Interviewer: How does a nanobody grip a site where aromatic rings, which offer greasy contact, sit among polar groups that need water or a hydrogen-bond partner? That is the problem on this nuclear transport factor 2 family protein from Bacteroidota.

The target is: MIKLKRSYINCFAVVMLIFLARCQPAADEPSYNAQNDQAAVQAILSVLDDNDASLDRKLEIWVDDLVHMAPGYPANTDKDALRRHLEEQKTYGYSDMRHEIIELDSYPDLVLMRGRVIGTFYPANQNAPVAFRTNNLFVFRRLEDNSLKIWKVIFNQSGK

The starting nanobody is: DVQLQASGGGSVQAGGSLRLSCVASQNVSSFFAVGWYRQVPGSQRERVALIYWMFNIYAGSVEGRFTISRDNAKNSIYLQMNNLKPEDSAVYYCRADRGESYWGQGTQVTVSS

Structure prediction before any mutation:
Amino acid sequence: MIKLKRSYINCFAVVMLIFLARCQPAADEPSYNAQNDQAAVQAILSVLDDNDASLDRKLEIWVDDLVHMAPGYPANTDKDALRRHLEEQKTYGYSDMRHEIIELDSYPDLVLMRGRVIGTFYPANQNAPVAFRTNNLFVFRRLEDNSLKIWKVIFNQSGK
Amino acid sequence: DVQLQASGGGSVQAGGSLRLSCVASQNVSSFFAVGWYRQVPGSQRERVALIYWMFNIYAGSVEGRFTISRDNAKNSIYLQMNNLKPEDSAVYYCRADRGESYWGQGTQVTVSS
Repeated sequence: MIKLKRSYINCFAVVMLIFLARCQPAADEPSYNAQNDQAAVQAILSVLDDNDASLDRKLEIWVDDLVHMAPGYPANTDKDALRRHLEEQKTYGYSDMRHEIIELDSYPDLVLMRGRVIGTFYPANQNAPVAFRTNNLFVFRRLEDNSLKIWKVIFNQSGK
Repeated sequence: DVQLQASGGGSVQAGGSLRLSCVASQNVSSFFAVGWYRQVPGSQRERVALIYWMFNIYAGSVEGRFTISRDNAKNSIYLQMNNLKPEDSAVYYCRADRGESYWGQGTQVTVSS
């Protein structure tokens, strides 16, 4: 359930007054809740897991001033850098993976999400598939319309 | 300009071991992927082993016998080859990728039965 910005003034029941004054609702600040944020985050993660999603679709879920920190690589800090990274990845194979939400903390301006990936990498050139797991920490920025986009991510191999 | 220098080839009896080395003129960590390929005369080069992201990936014919590794402090990539077979005989090339592919010169491995 998404909370909407309050747009009226308090009407006190001062109301005990002889003539009713027309009350205007006080404006509610847009609010967040963890349940709606979990659903929004899950939708974003499903785009990352969708091998049929276009590169443009996979990039549009990020903010422009992103930070993407993959193990073994320099950080990617803009969409052009991330696009080049993802394009080069395609030459090595593809992954069948699923992001899982482990912990999620909602704030007015961001969402923190600790996650896990379980997947299988299918190398190009028909090498044997490789199972993998990662620990992931995502920071999502909350935009003015209350939508979320990925701002920062870091991940590492989580062992066996 | 990236330069790769491969070494460590030689002749060995079947069942033996060799370790190939490849020294890069730049930080090995600056490459998107690093690996070893091999070629016999009249055939295309084939990938033997690759380090990509967090994966060590092997051709099926060498899995369990060969181990790829890297040492960032020495700007080096290694291929430990154990339990060598005559069909492993080839010229071995190291390769590093960063938008373009860079190749070392070959080093000959000969495994006699």

Designer: Every structure and binding outcome here is a computed prediction, not a measurement. Each step edits the incumbent, the best binder so far. Numbering is sequential along each chain, with no antibody scheme.

Interviewer: What comes of phenylalanine 32 to alanine, phenylalanine 55 to valine and tyrosine 58 to lysine?

Designer: The calculation disfavors them and finds no reliable pose. Originally, Phe32 in CDR1 lies against the target's Tyr73, His85, Glu88, Gln89 and Tyr92. In CDR2, Phe55 meets a hydrophobic patch and the Tyr58 backbone hydrogen-bonds to target Asn127. Removing the rings probably costs packing.

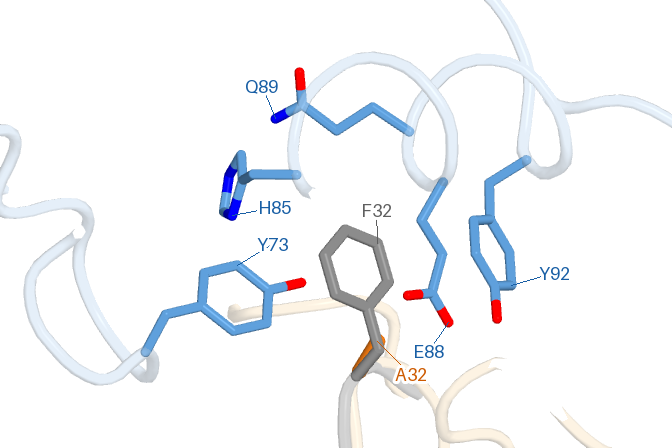
Phenylalanine 32 to alanine is overlaid on the earlier pose, old side chain gray and new orange, with target Tyr73, His85 and Tyr92 in blue. In every panel, a dashed line is a polar contact in that particular model; only those that persist from model to model count as bonds in the text.

Interviewer: And phenylalanine 55 to valine alone?

Designer: It is strongly disfavored, with no dependable pose. Phe55 covers the target's strand residues Phe121, Val130 and Phe132, which valine is probably too short to span. The contacts don't explain why it fares worse alone than in company.

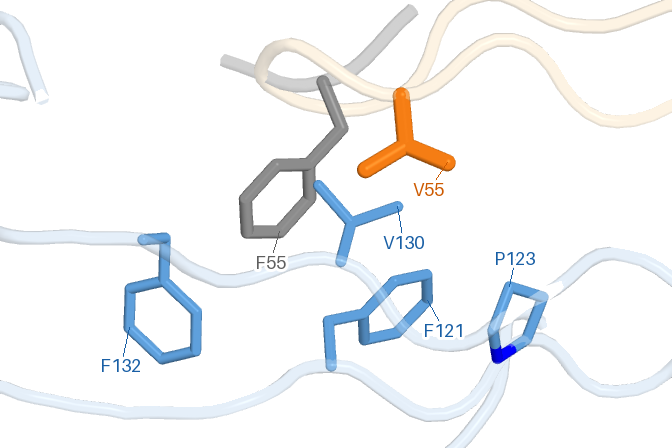
Phenylalanine 55 to valine appears beside target Phe121, Val130 and Phe132.

Interviewer: What about serine 29 to valine, phenylalanine 31 to leucine and arginine 98 to leucine?

Designer: The calculation is essentially indifferent, so the incumbent stays. The original residues only graze the target. In a shifted pose, Leu31 meets target Gly72, Leu98 meets target Pro74, and Val29 has no lasting contact. Binder Arg47 gains hydrogen bonds to target Thr91, but binder Phe32 loses its bond to target Tyr73 and some helix packing. Gains and losses seem to cancel.

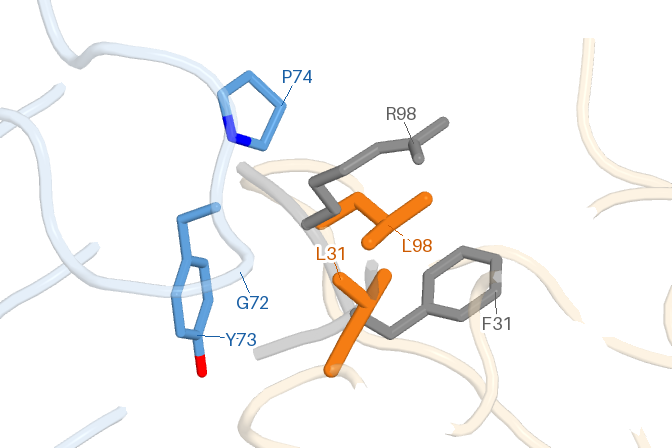
Arginine 98 to leucine and phenylalanine 31 to leucine appear in the new pose, near target Gly72, Tyr73 and Pro74.

Interviewer: Take tryptophan 53 to leucine, isoleucine 57 to phenylalanine and glycine 99 to lysine.

Designer: That set is heavily disfavored, and its placement is uncertain. Trp53 normally contacts the target's Pro71, Tyr73, Phe132 and Phe155, and Ile57 its Phe121, Pro123 and Asn127. In CDR3, the Gly99 backbone bonds to target Glu88. Any of these fits could be disturbed.

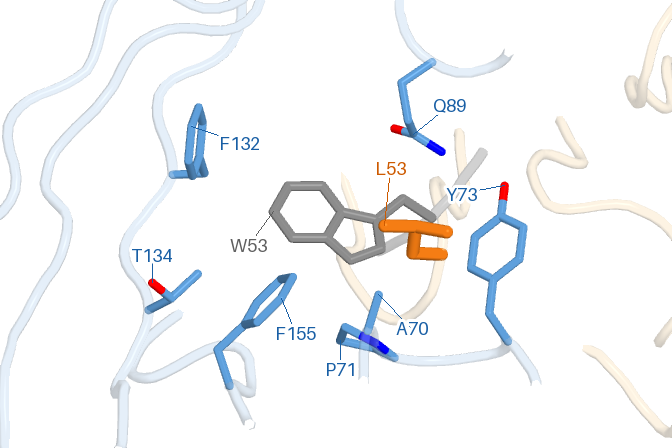
Tryptophan 53 to leucine is shown with target Pro71, Tyr73, Phe132 and Phe155.

Interviewer: How about phenylalanine 32 to isoleucine with phenylalanine 55 to serine?

Designer: The calculation sharply disfavors the pair, leaving no clear pose. Small, polar serine is a poor match for the greasy patch under Phe55, and isoleucine may not reproduce Phe32's broad contact with the target's helix.

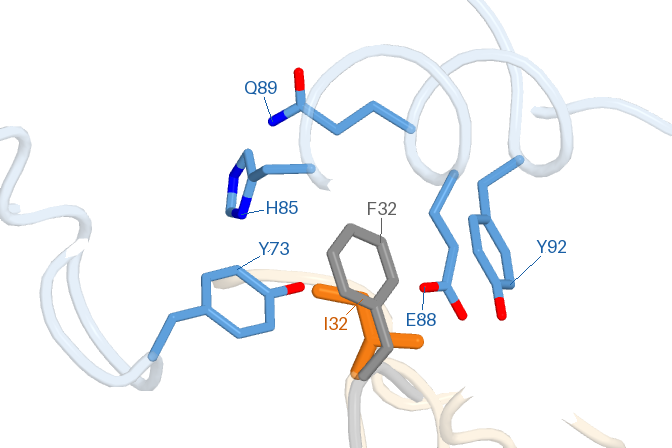
Phenylalanine 32 to isoleucine is overlaid on the earlier pose beside target Tyr73, His85 and Tyr92.

Interviewer: Alanine 33 to leucine with glycine 99 to tyrosine?

Designer: Strongly disfavored, with no trustworthy pose. Ala33 sits against target Tyr92 and Gly99 bonds to target Glu88, so one or both may lack room for a bulky replacement.

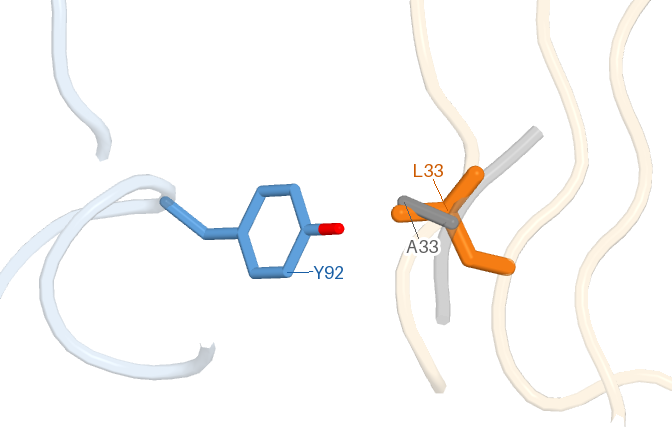
Alanine 33 to leucine is drawn beside target Tyr92.

Interviewer: What does tryptophan 53 to methionine do?

Designer: It is favored, and becomes the incumbent. Met53 gives up target Phe132 but retains Pro71, Tyr73 and Phe155, along with the backbone bond to Tyr73. Binder Tyr52 gains a hydrogen bond to target Gln89. A flexible hydrophobic chain may settle here more easily than a rigid indole.

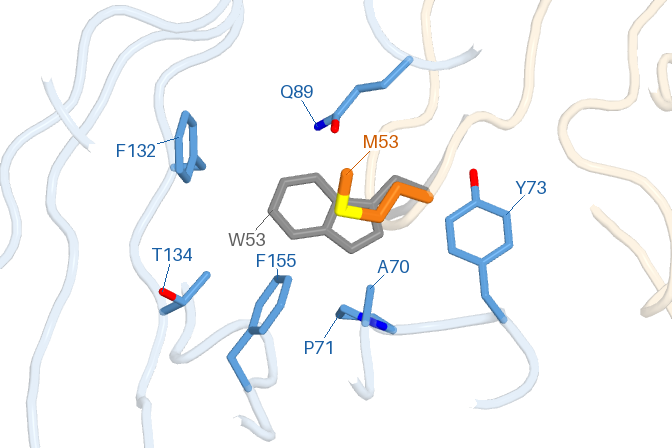
Tryptophan 53 to methionine appears among target Pro71, Tyr73, Phe132 and Phe155.

Interviewer: And serine 29 to proline with alanine 33 to glycine?

Designer: The calculation favors this CDR1 pair, and both carry forward. Gly33 trades packing against target Tyr92 for a backbone hydrogen bond to it. Ser29 brushes target Gly72 and Pro74, whereas Pro29 has no persistent contact here, and binder Arg47 loses a bond to target Ala124. Proline may stiffen the loop while glycine permits a closer approach, but their effects aren't separated.

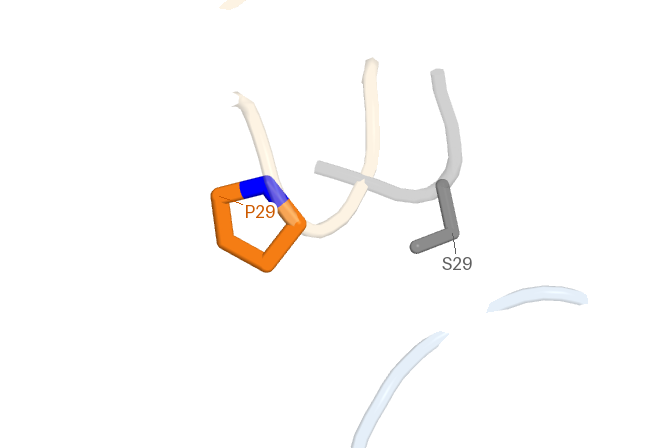
Serine 29 to proline is shown with the old binder overlaid on the new pose and no target residue near enough to draw.

Interviewer: What about tyrosine 52 to serine?

Designer: It is disfavored by a wide margin, and the pose is unresolved. Tyr52, in CDR2, rests against target Tyr92 and Phe121, and serine presumably cannot bridge those rings.

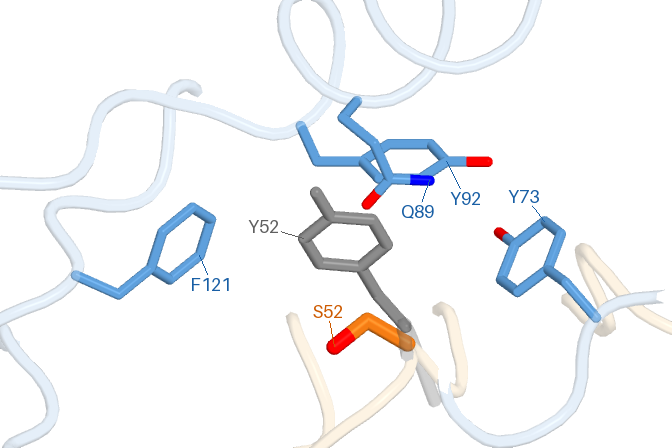
Tyrosine 52 to serine appears near target Tyr92 and Phe121.

Interviewer: And tyrosine 52 to glutamine?

Designer: The calculation disfavors it, though less severely. Gln52 still touches target Tyr92 and hydrogen-bonds to Tyr73 and Gln89, but loses Phe121. The new polar bonds apparently don't repay the lost aromatic packing.

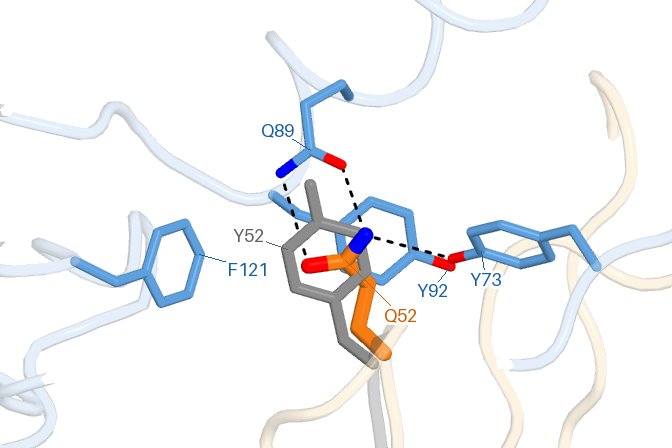
Tyrosine 52 to glutamine is shown with target Tyr73, Gln89, Tyr92 and Phe121.

Interviewer: Consider phenylalanine 32 to tyrosine, tyrosine 52 to valine and asparagine 56 to glutamate.

Designer: Together they are strongly disfavored. Tyr32 preserves the old contacts, and position 56 has no stable partner either way. Val52 keeps target Tyr92 but loses Phe121, while binder Met53 slips off target Pro71. Shortening residue 52 is a plausible cause, though it isn't isolated.

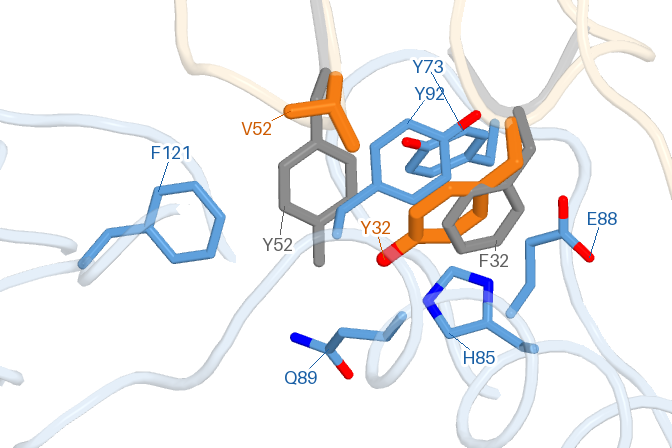
Phenylalanine 32 to tyrosine and tyrosine 52 to valine appear with target Tyr73, Tyr92 and Phe121.

Interviewer: How do valine 28 to isoleucine, tyrosine 52 to phenylalanine and alanine 59 to aspartate fare?

Designer: They are favored, and all join the incumbent. Phe52 contacts both target Tyr92 and Phe121, suggesting that the ring matters and the hydroxyl is dispensable. Residue 28 still has no regular contact, and residue 59 still grazes target Asn127. Binder Asp97 now lies near target Glu88, a possible repulsion. The contacts don't reveal the source of the gain.

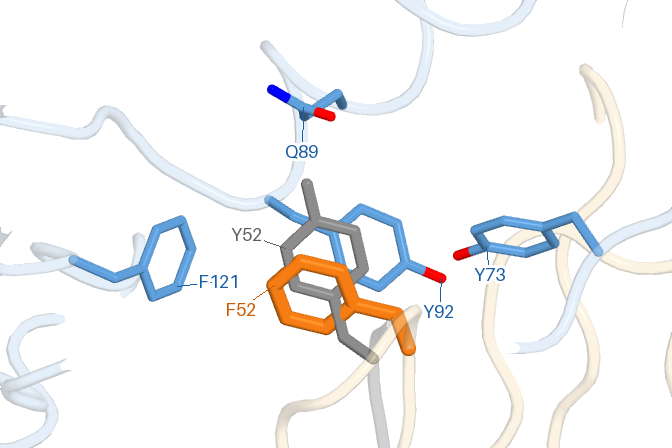
Tyrosine 52 to phenylalanine is drawn beside target Tyr92 and Phe121.

Interviewer: What of phenylalanine 31 to tyrosine?

Designer: The calculation heavily disfavors it and cannot place the binder reliably. Phe31 only skims target Tyr73, so its contacts don't account for such a cost from one hydroxyl.

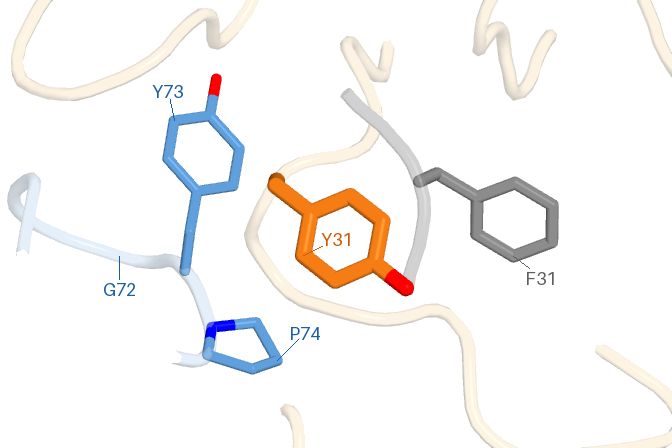
Phenylalanine 31 to tyrosine is overlaid on the earlier pose near target Gly72, Tyr73 and Pro74.

Interviewer: Leucine 50 to valine, phenylalanine 55 to tyrosine and aspartate 97 to lysine?

Designer: This step is strongly disfavored, without a settled pose. Leu50 and Asp97 both lean on target Tyr92, and Asp97 also hydrogen-bonds to it. Lysine might relieve the repulsion with target Glu88, but the edits risk loosening the hold on Tyr92 while bringing a hydroxyl to the hydrophobic patch.

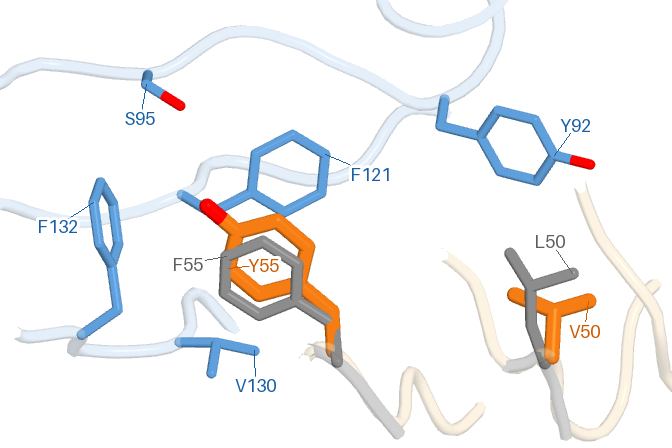
Phenylalanine 55 to tyrosine and leucine 50 to valine appear with target Tyr92, Phe121, Val130 and Phe132.

Interviewer: What follows from glycine 33 to arginine with tyrosine 58 to phenylalanine?

Designer: A sharply disfavored design with no convincing pose. Tyr58 bonds to target Asn127 through its backbone, which phenylalanine could also do. Suspicion therefore falls on arginine crowding target Tyr92, which Gly33 only lightly touches in the incumbent.

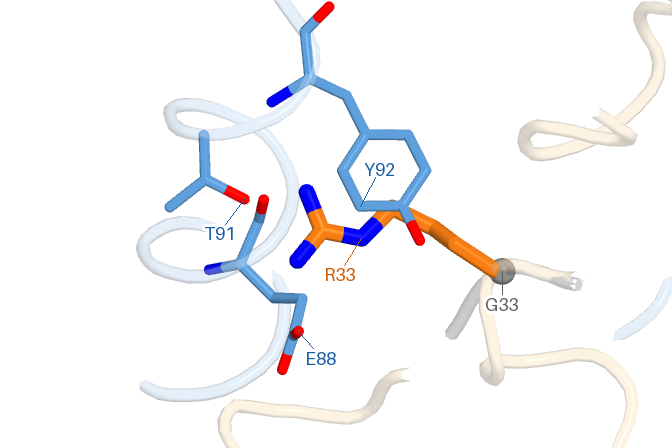
Glycine 33 to arginine is overlaid on the earlier pose beside target Glu88, Thr91 and Tyr92.

Interviewer: And methionine 54 to asparagine, phenylalanine 55 to methionine and isoleucine 57 to phenylalanine?

Designer: The calculation strongly disfavors them, and the pose is in doubt. Met54 lies against target Pro71, Phe132, Thr134 and Gln157, while Phe55 and Ile57 share target Phe121. Changing polarity and shape together probably spoils this continuous hydrophobic surface.

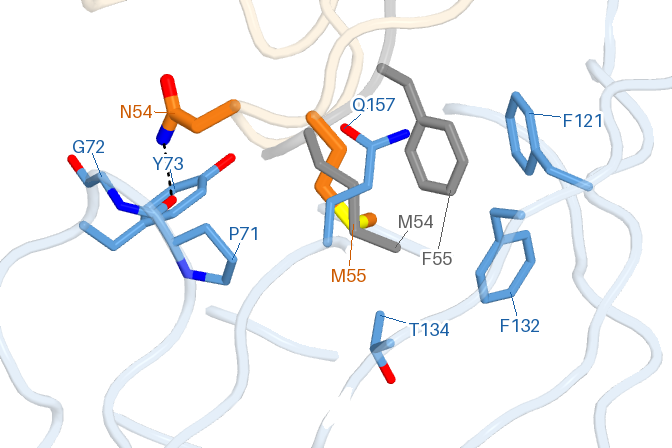
Methionine 54 to asparagine and phenylalanine 55 to methionine appear with target Pro71, Phe121, Phe132 and Thr134.

Interviewer: What about phenylalanine 32 to tyrosine, aspartate 97 to tryptophan and arginine 98 to asparagine?

Designer: They are heavily disfavored. The pose moves, with Tyr32 keeping target Tyr73 but leaving the helix for Pro74 and Asn76. Trp97 exchanges target Tyr92 for Arg84, His85 and Glu88, and Asn98 has no consistent contact. Binder Met53 loses target Pro71, binder Met54 loses target Thr134, and binder Gly99 no longer bonds to target Glu88. The new contacts apparently don't compensate.

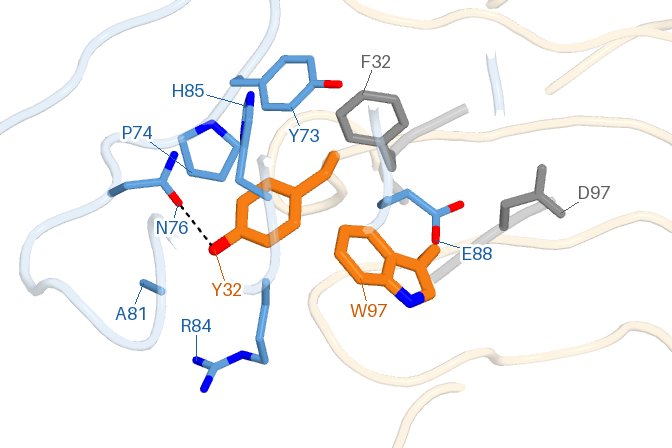
Phenylalanine 32 to tyrosine and aspartate 97 to tryptophan appear with target Tyr73, Asn76, Arg84 and Glu88.

Interviewer: Which design comes out best overall?

Designer: The incumbent carrying Ile28, Pro29, Gly33, Phe52, Met53 and Asp59. The calculation favors it greatly over the start and models its interface confidently, with Pro29 now resting against target Pro74.

Its sequence is: DVQLQASGGGSVQAGGSLRLSCVASQNIPSFFGVGWYRQVPGSQRERVALIFMMFNIYDGSVEGRFTISRDNAKNSIYLQMNNLKPEDSAVYYCRADRGESYWGQGTQVTVSS

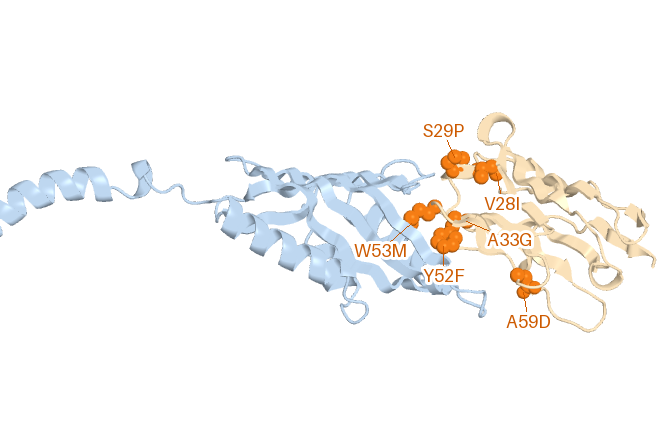
The whole final complex shows the target in pale blue and the binder in pale orange, with side chains that differ from the start as orange spheres.

Interviewer: So what does this target want from a binder?

Designer: The predictions favor a closely fitted hydrophobic CDR2. That means a ring at 52 spanning target Tyr92 and Phe121, methionine over tryptophan at 53, and phenylalanine at 55 against target Phe121, Val130 and Phe132, flanked by binder Met54 and Ile57. Along the target's helix, the favored designs keep Phe32, Leu50, Asp97 and small residues at 33 and 99, although that evidence comes from combined edits. Backbone hydrogen bonds to target Tyr73, Glu88 and Asn127 complete the modelled interface.

The predictions argue against shrinking the rings at binder positions 52 and 55, adding a hydroxyl at 31 and, less certainly, adding bulk at 33 or 99. They favor preserving the aromatic packing over trading it for extra hydrogen bonds.